A phenylalanine stands out on the helical surface of this target, a DNA alkylation repair protein from Pseudomonadota. It shares the site with a tryptophan, several aliphatic side chains and plenty of lysines.

Target sequence: MKEANILTRKLINLFPEVEVRNTAKSILDSYGVESYEQEPVRVRLAIIKLSGSDIEELRKTTKAAKKDFRDILSWAEYPRQSIKWSFTNGLKNKKLAKKDRAEYKKWLNTY

Starting minibinder, 89 residues: MSLIEEFLEKFAKAVKADNEDPSQKTLEEIANLLYDVLEKLEIEDYEELKKESIRIVEEEQKSPVLKKELKEAVEDLVDEFKKEKEAKQ

The predicted pose of the binder on its target:
């Protein structure tokens, strides 16, 4: 499934009211405006996953992505590996990364 | 002010700061506060610390992903320190 189609589906599910969804889309579209802002669809999906259905979280997370999109991708796609790393002496673990990736693929395919 | 109360005030500020402007640095600060208090605190207080720290994460962290993972990280860290102190007795 194309990531752009997934993004649209997630927006409809998270923000069922059109006006709220248009606001959410406007916020997300502010990422990817600068030429150095990479992988806009992938990053926008990560922003949505991290912020859920809360517009203020969406604003904060989009702002954070414009500062450092790699952190946003890492937290959304590999939350166990990246978030727990500071609490577990930073040991990277292929088993945790594989689990994180499987769950991210599941999240992409869930309504 | 008690050790736990002083920690909880700092912890709440750190979790709120991470929520408002998330970064790897603010996550590291949250973890370091926990490491520091767990080294100083008596094992009998660990369950109170864990419960109150989780309550603060629930209240201050609005990201569903970060909330879930921070709660689990707190639980795991406190439980690991408890095991280490019990093993030394």
């Amino acid at each position: 499934m194309k990531e752009a189609n997934i993004l649209t589906r997630k927006l409809i599910n998270l923000f069922p009211e059109v006006e709220v969804r248009n606001t959410a889309k406007s916020i997300l579209d502010s990422y990817g405006v600068e030429s150095y802002e990479q992988e806009p669809v992938r990053v926008r999906l990560a922003i949505i996953k991290l912020s859920g259905s809360d517009i203020e979280e969406l604003r904060k997370t989009t702002k954070a992505a414009k500062k450092d999109f790699r952190d946003i991708l890492s937290w959304a796609e590999y939350p166990r590996q990246s978030i727990k790393w500071s609490f577990t002496n930073g040991l990277k673990n292929k088993k945790l990364a594989k689990k994180d990736r499987a769950e991210y693929k599941k999240w992409l395919n869930t309504y | 002010m008690s050790l736990i109360e002083e920690f909880l005030e700092k912890f709440a500020k750190a979790v709120k700061a991470d929520n408002e402007d998330p970064s790897q640095k603010t996550l590291e600060e949250i973890a370091n506060l926990l490491y520091d208090v767990l080294e100083k605190l008596e094992i009998e207080d660990y369950e109170e610390l864990k419960k109150e720290s989780i309550r603060i994460v629930e209240e201050e962290q609005k990201s569903p992903v970060l909330k879930k993972e921070l709660k689990e990280a707190v639980e795991d860290l406190v439980d690991e320190f408890k095991k280490e102190k019990e093993a030394k007795q």

Every structure and effect here comes from comparing computed models, not from measurement. Each variant is built on the parent sequence, meaning the best design so far.

At the start, binder helices 2 and 4 gather around target Phe87. Binder Pro22 and Leu27 lie against target Trp75, and helix 4 also runs past target Pro79, Arg80, Ile83 and Lys84.

Our model suggests that E72W has little effect on recognition of the target. Glu72, on binder helix 4, gives up its salt bridge to target Lys84, and the tryptophan rests against that lysine and Arg80. Packing may be compensating for the lost charge pair. The parent sequence stays.

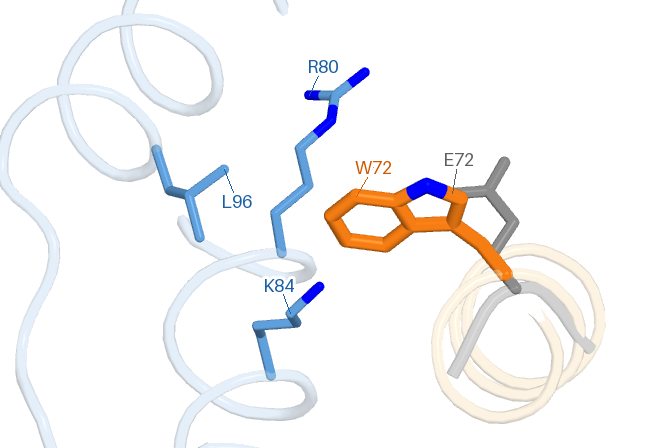
E72W beside target Arg80 and Lys84, with the old side chain gray, the new one orange and target residues blue. These views use one predicted model apiece and draw its polar contacts as dashes; the text goes by what most predictions agree on, which may be fewer bonds.

Note that S23W+K68D is expected to weaken the complex. Binder loop residue Ser23 only grazes target Asp71 and Trp75, while Lys68 on helix 4 sits near the like charge of target Arg80. Reversing that charge sounds helpful, but the variant has no reliable pose, so I can't separate the edits.

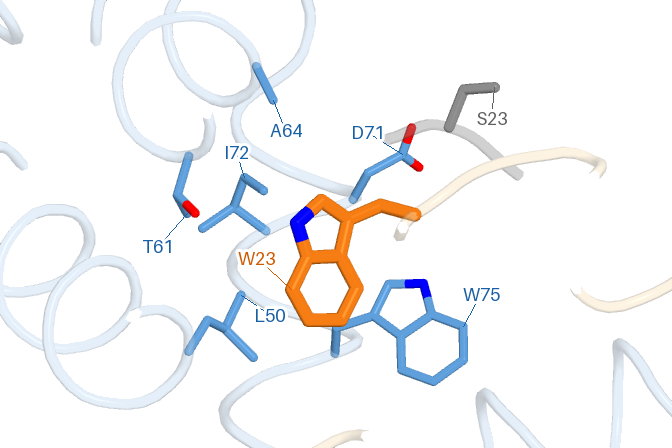
S23W with target Asp71, Ile72 and Trp75.

Here's my read on S23V+V65Y+E69T: a predicted loss in affinity. Alongside the loop edit, two helix 4 contacts are altered: binder Val65 against target Lys49, Leu50 and Pro79, and binder Glu69, which lies on target Pro79, Arg80 and Ile83 and pairs with Lys84. What replaces them is uncertain.

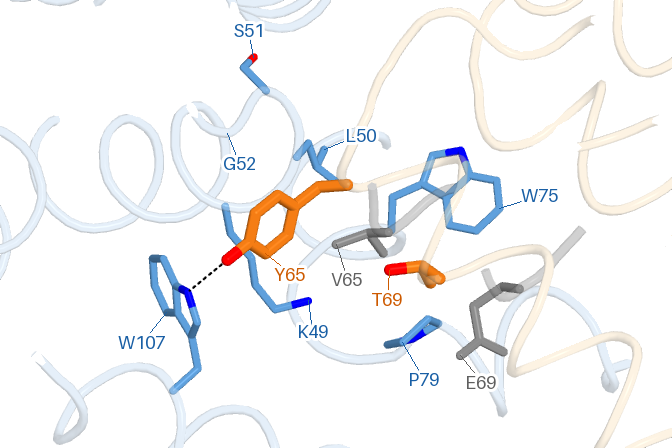
V65Y+E69T with target Lys49, Leu50 and Pro79.

Relative to the parent sequence, V65Y alone is predicted to bind worse. The model again can't place the binder with confidence, and this time one edit is responsible. I infer that the space by target Leu50 and Pro79 suits a compact valine better than a long aromatic side chain.

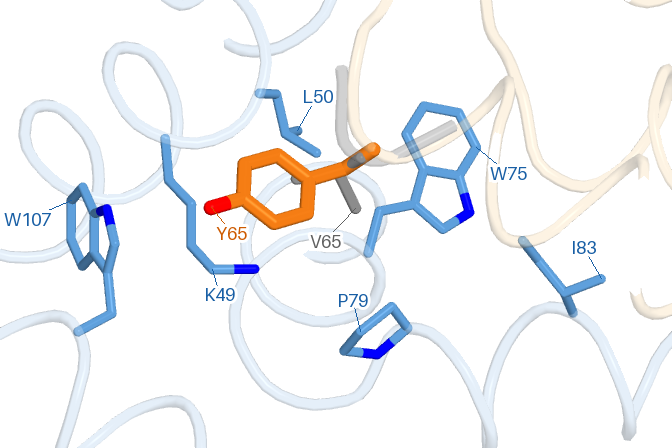
V65Y with target Leu50, Trp75 and Pro79.

The model suggests that A31L+A73K hinders recognition. These binder alanines, on helices 2 and 4, both touch target Phe87. Small side chains let helices approach a ring closely, so larger ones may crowd it, though there is no dependable structure to confirm that.

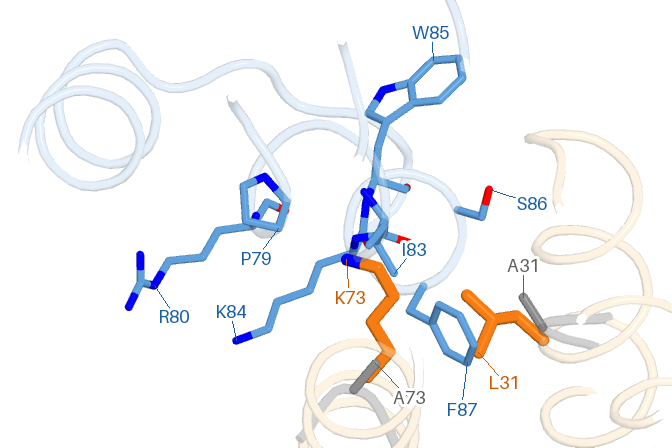
A31L+A73K laid onto the parent sequence's pose, with target Ile83 and Phe87.

Y35N+A73R is expected to weaken the complex. Tyr35, on binder helix 2, leans on target Phe87 and hydrogen-bonds to its backbone. Asparagine may be too short to do the same, and arginine puts bulk and charge where Ala73 meets the ring. With the docking unresolved, either could be the cause.

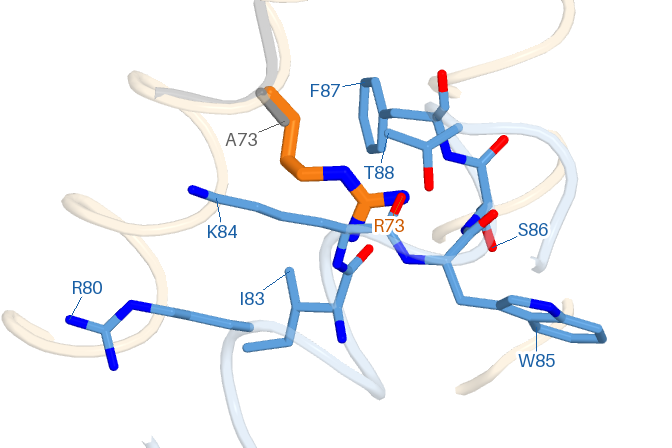
A73R overlaid on the parent sequence's pose, near target Lys84 and Phe87.

My read on E20D+L66P+L77P is a modelled drop in affinity. Binder Leu66 contacts target Ile83, while binder Glu20 and Leu77 merely brush target Lys60 and Phe87, respectively. No convincing pose emerges. I suspect the two prolines in helix 4, since proline lacks the amide hydrogen a helix relies on.

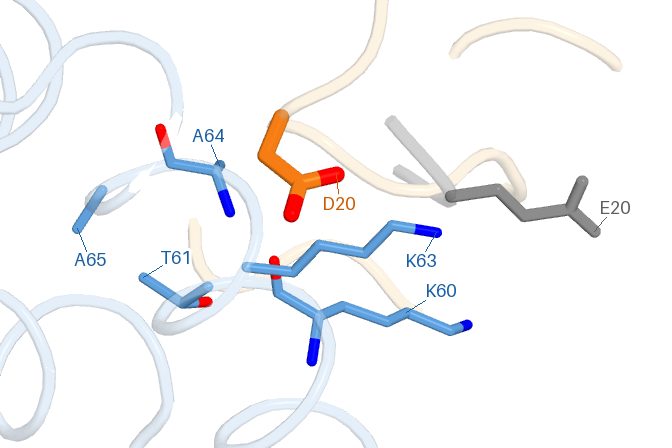
E20D placed on the parent sequence's pose, with target Lys60 and Lys63.

Compared with the parent sequence, Y35W+A73E is predicted to bind less well. Both binder positions face target Phe87, which would have to accommodate a bigger ring and a carboxylate. Burying that charge could be costly, but the variant's placement is too uncertain to tell. The starting design remains the parent sequence.

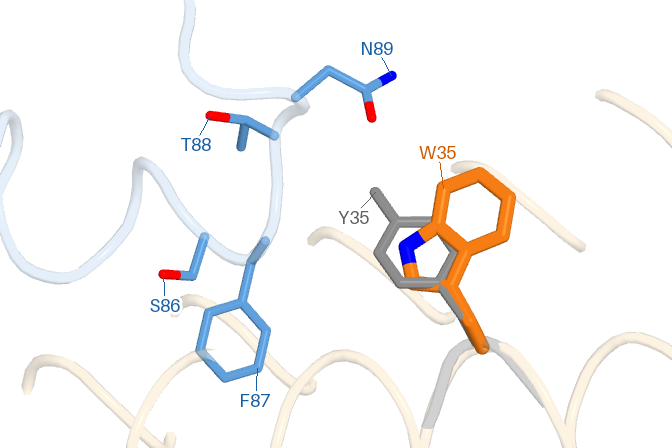
Y35W superimposed on the parent sequence's pose, with target Phe87 and Asn89.

Our model suggests that E69A greatly enhances recognition. Alanine keeps this helix 4 position against target Pro79 and Arg80 but gives up Ile83 and the Lys84 salt bridge. Binder Leu27 and Leu70 now reach target Ile83 in place of binder Leu66, and binder Glu72 pairs with target Arg80. A small side chain seemingly lets the surfaces settle together, which outweighs a salt bridge here. E69A is carried forward.

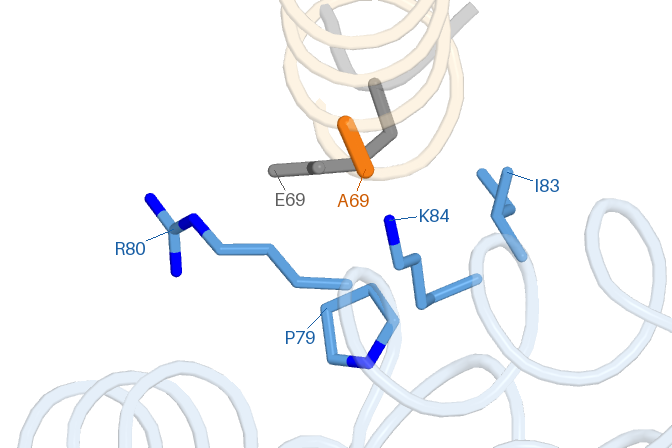
E69A with target Pro79, Arg80, Ile83 and Lys84.

Note that L27F+S63R is expected to weaken the complex severely. Leu27 on binder helix 2 sits against target Ile83, and binder loop residue Ser63 hydrogen-bonds to the backbone of target Leu50. Both replacements are bulkier and may not fit, although the model offers no trustworthy arrangement to inspect.

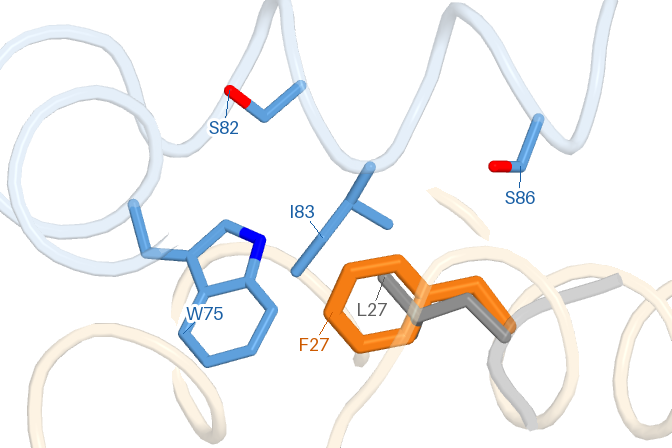
L27F with target Trp75, Ile83 and Ser86.

Here's my read on N19E+Y35L+E72W: a large predicted loss in affinity. At stake are binder Asn19's hydrogen bonds from helix 1 to target Lys60, Tyr35's bond to the target Phe87 backbone, and Glu72's salt bridge to target Arg80. The new contacts can't be assigned. E72W was neutral in the starting design, which tentatively points to the other edits.

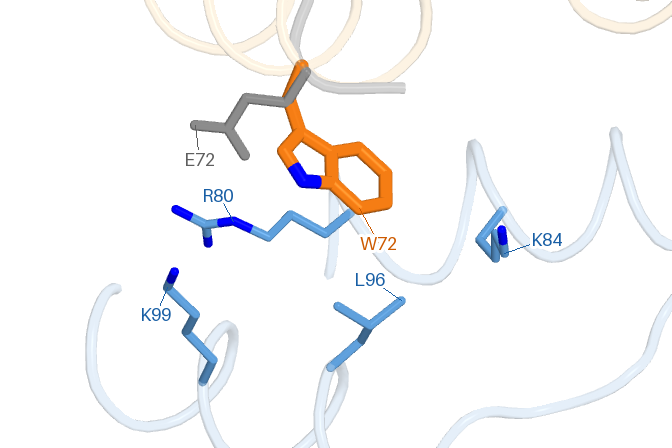
E72W with target Arg80, Lys84 and Leu96.

Relative to the parent sequence, Y35K is computed to bind worse. The lysine preserves both the packing and the backbone hydrogen bond at target Phe87 and adds a bond to target Asn89, while binder Asp76 pairs with target Lys84. These contacts don't explain the decline.

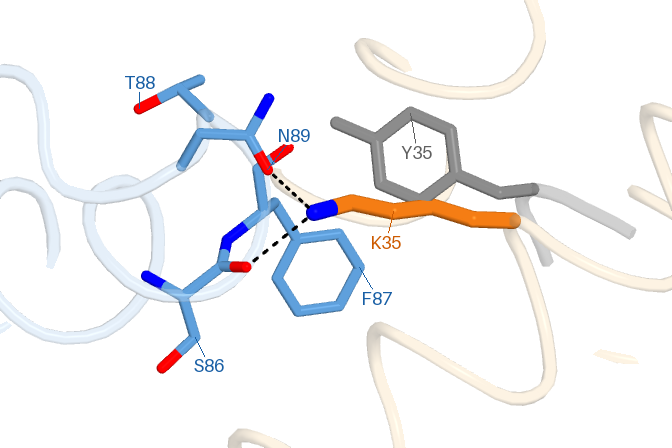
Y35K with target Phe87 and Asn89.

The model suggests that D18F+E20D+L70I enhances recognition. On binder helix 1, Asp18 has no lasting contact, whereas Phe18 lies against target Trp75. Position 20 still only skims target Lys60, and Ile70 touches target Ile83 and Phe87 less than leucine does. Binder Leu66 regains target Ile83, and binder Asp76 pairs with target Lys84. The aromatic pairing is a plausible contributor, but it isn't isolated. All three edits join the parent sequence.

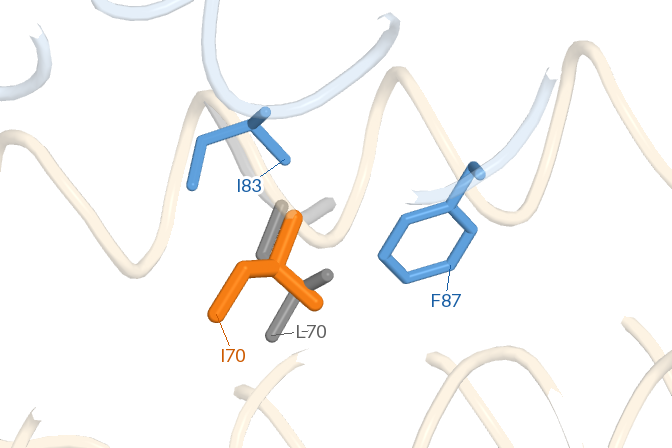
L70I with target Ile83 and Phe87.

P22W+Q24K+V74M is expected to leave the complex much weaker. Binder loop residue Pro22 nestles against target Lys60, Ala64 and Trp75; tryptophan goes to Leu50, Thr61 and Ile72 instead. The binder also loses Gln24's hydrogen bond to target Ser86 and Asp21's salt bridge to target Lys67. Met74 gains contact with target Phe87, apparently too little to offset a disturbed loop.

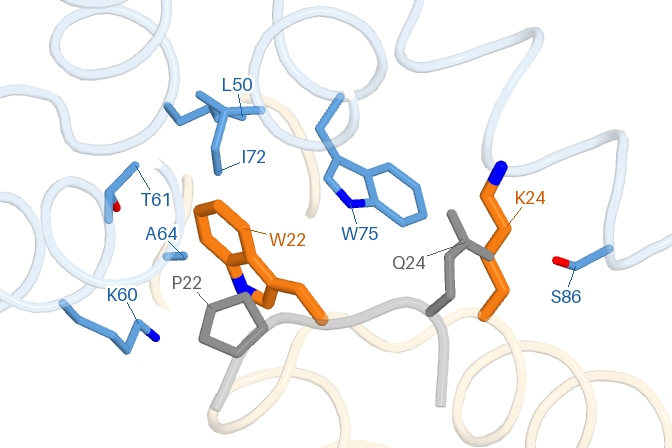
P22W+Q24K with target Leu50, Ile72, Trp75 and Ser86.

I read P22G+K68D+E80K as a steep fall in predicted affinity. Glycine hardly reaches target Trp75, and neither new helix 4 residue holds a contact, so removing the repulsion near target Arg80 doesn't rescue the variant. Lost proline packing and a floppier loop are my likeliest explanation.

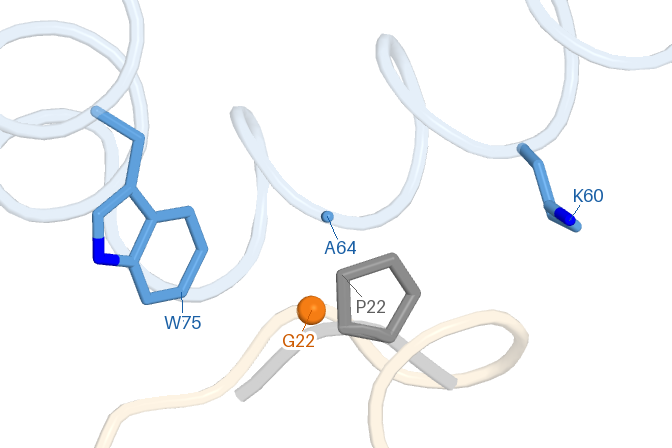
P22G with target Lys60, Ala64 and Trp75.

Against the parent sequence, I4R+A12K+A31M is predicted to bind about the same. The helix 1 edits don't engage the target, and Met31 stays on target Phe87, so this position can take more than alanine. Binder Glu80 gains a salt bridge to target Lys84, while binder Leu34 and Leu66 lose some packing. The edits aren't kept.

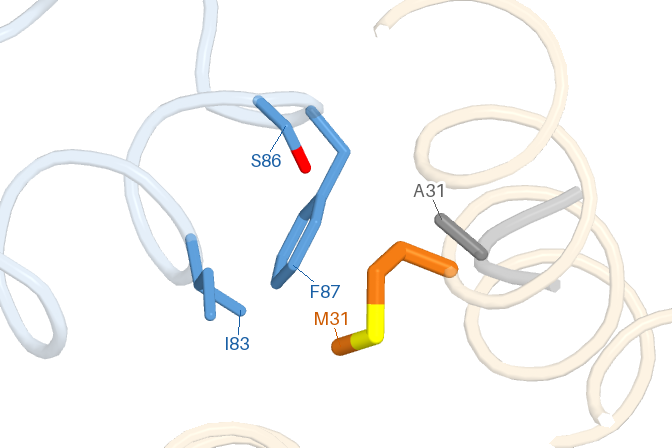
A31M with target Ile83, Ser86 and Phe87.

Our model suggests that Y35K+E72D improves recognition. Lys35 keeps the backbone hydrogen bond to target Phe87, but binder positions 34 and 35 come off the ring, and Asp72 drops the salt bridge to target Arg80. Those losses don't account for a gain. Y35K alone was unfavorable in an earlier parent sequence, so E72D or the intervening edits may matter. Both edits are carried forward.

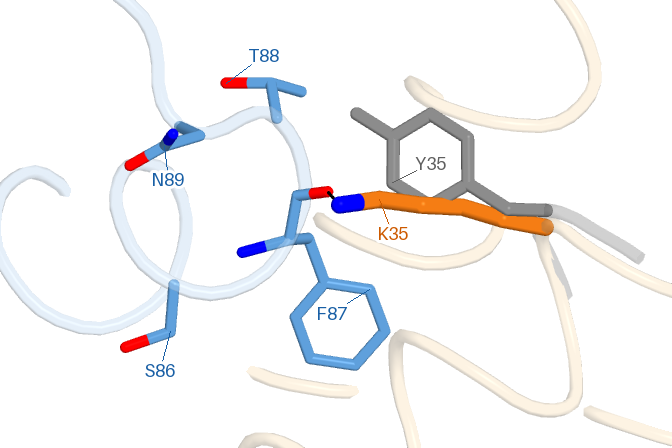
Y35K with target Ser86, Phe87 and Thr88.

Note that F18I+A31Y+L66H is expected to weaken the complex sharply. Ile18 loses target Trp75, Tyr31 meets target Trp85 instead of Phe87, and His66 keeps only Trp75 from leucine's contacts with target Leu50, Trp75 and Ile83. The binder shifts, breaking its Asp21 salt bridge and Lys35 hydrogen bond. New polar contacts form, but seem a poor substitute for the hydrophobic fit.

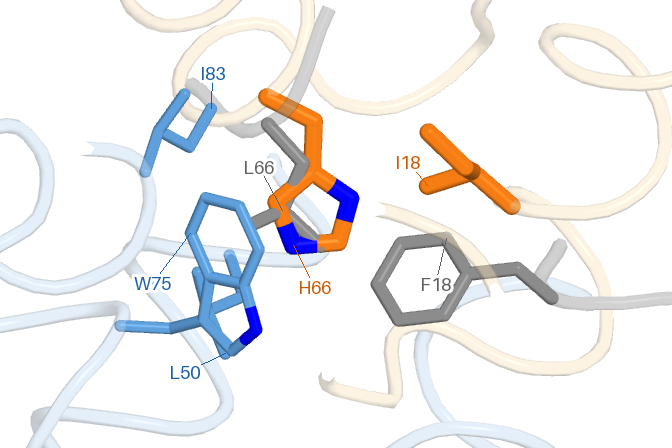
L66H+F18I with target Leu50, Trp75 and Ile83.

My read on A31P+K35N+L66P is a large loss in modelled affinity. Pro31 still touches target Phe87, but Asn35 lacks the backbone bond. Pro66 trades leucine's contacts for target Pro79, and binder Val65 leaves target Lys49 and Leu50. A proline in each contact helix plausibly distorts both.

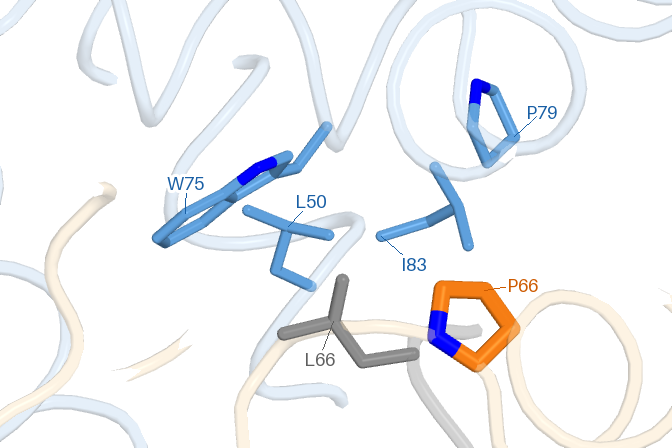
L66P with target Leu50, Trp75, Pro79 and Ile83.

The best design overall is D18F+E20D+Y35K+E69A+L70I+E72D, predicted to bind far better than the start and with a confidently modelled interface.

Its sequence: MSLIEEFLEKFAKAVKAFNDDPSQKTLEEIANLLKDVLEKLEIEDYEELKKESIRIVEEEQKSPVLKKAIKDAVEDLVDEFKKEKEAKQ

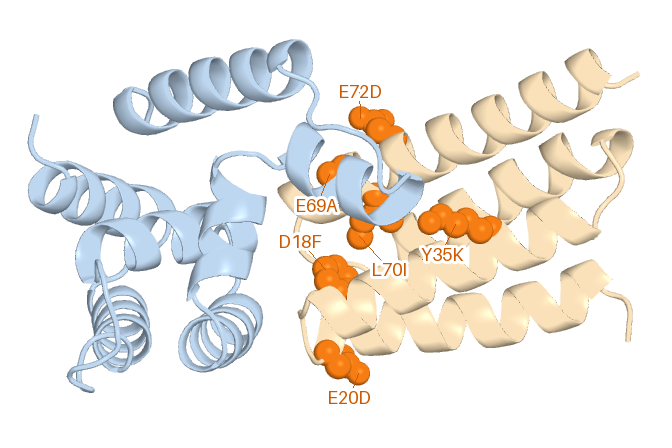
The final complex, with the target pale blue, the binder pale orange and side chains that differ from the start as orange spheres.

The predictions favor a close hydrophobic fit. Target Phe87 is surrounded by binder Ile30, Ala31, Ala73 and Val74, with methionine tolerated at 31. Target Trp75 takes binder Phe18, Pro22, Leu27 and Leu66. Near target Pro79, the binder does best with compact side chains, valine at 65 and alanine at 69, both supported by single edits.

Around that core, the favored design uses polar partners: binder Asp21 and Asp76 for target Lys67 and Lys84, binder Gln24 for target Ser86, and hydrogen-bond donors at 35 and 63 for the target backbone. The models argue against tyrosine at binder position 65 and, less firmly because those edits come in groups, against replacing Pro22, putting charge at 73 or placing prolines within the contact helices. Despite the target's many lysines, they give no reason to preserve a salt bridge at the expense of packing.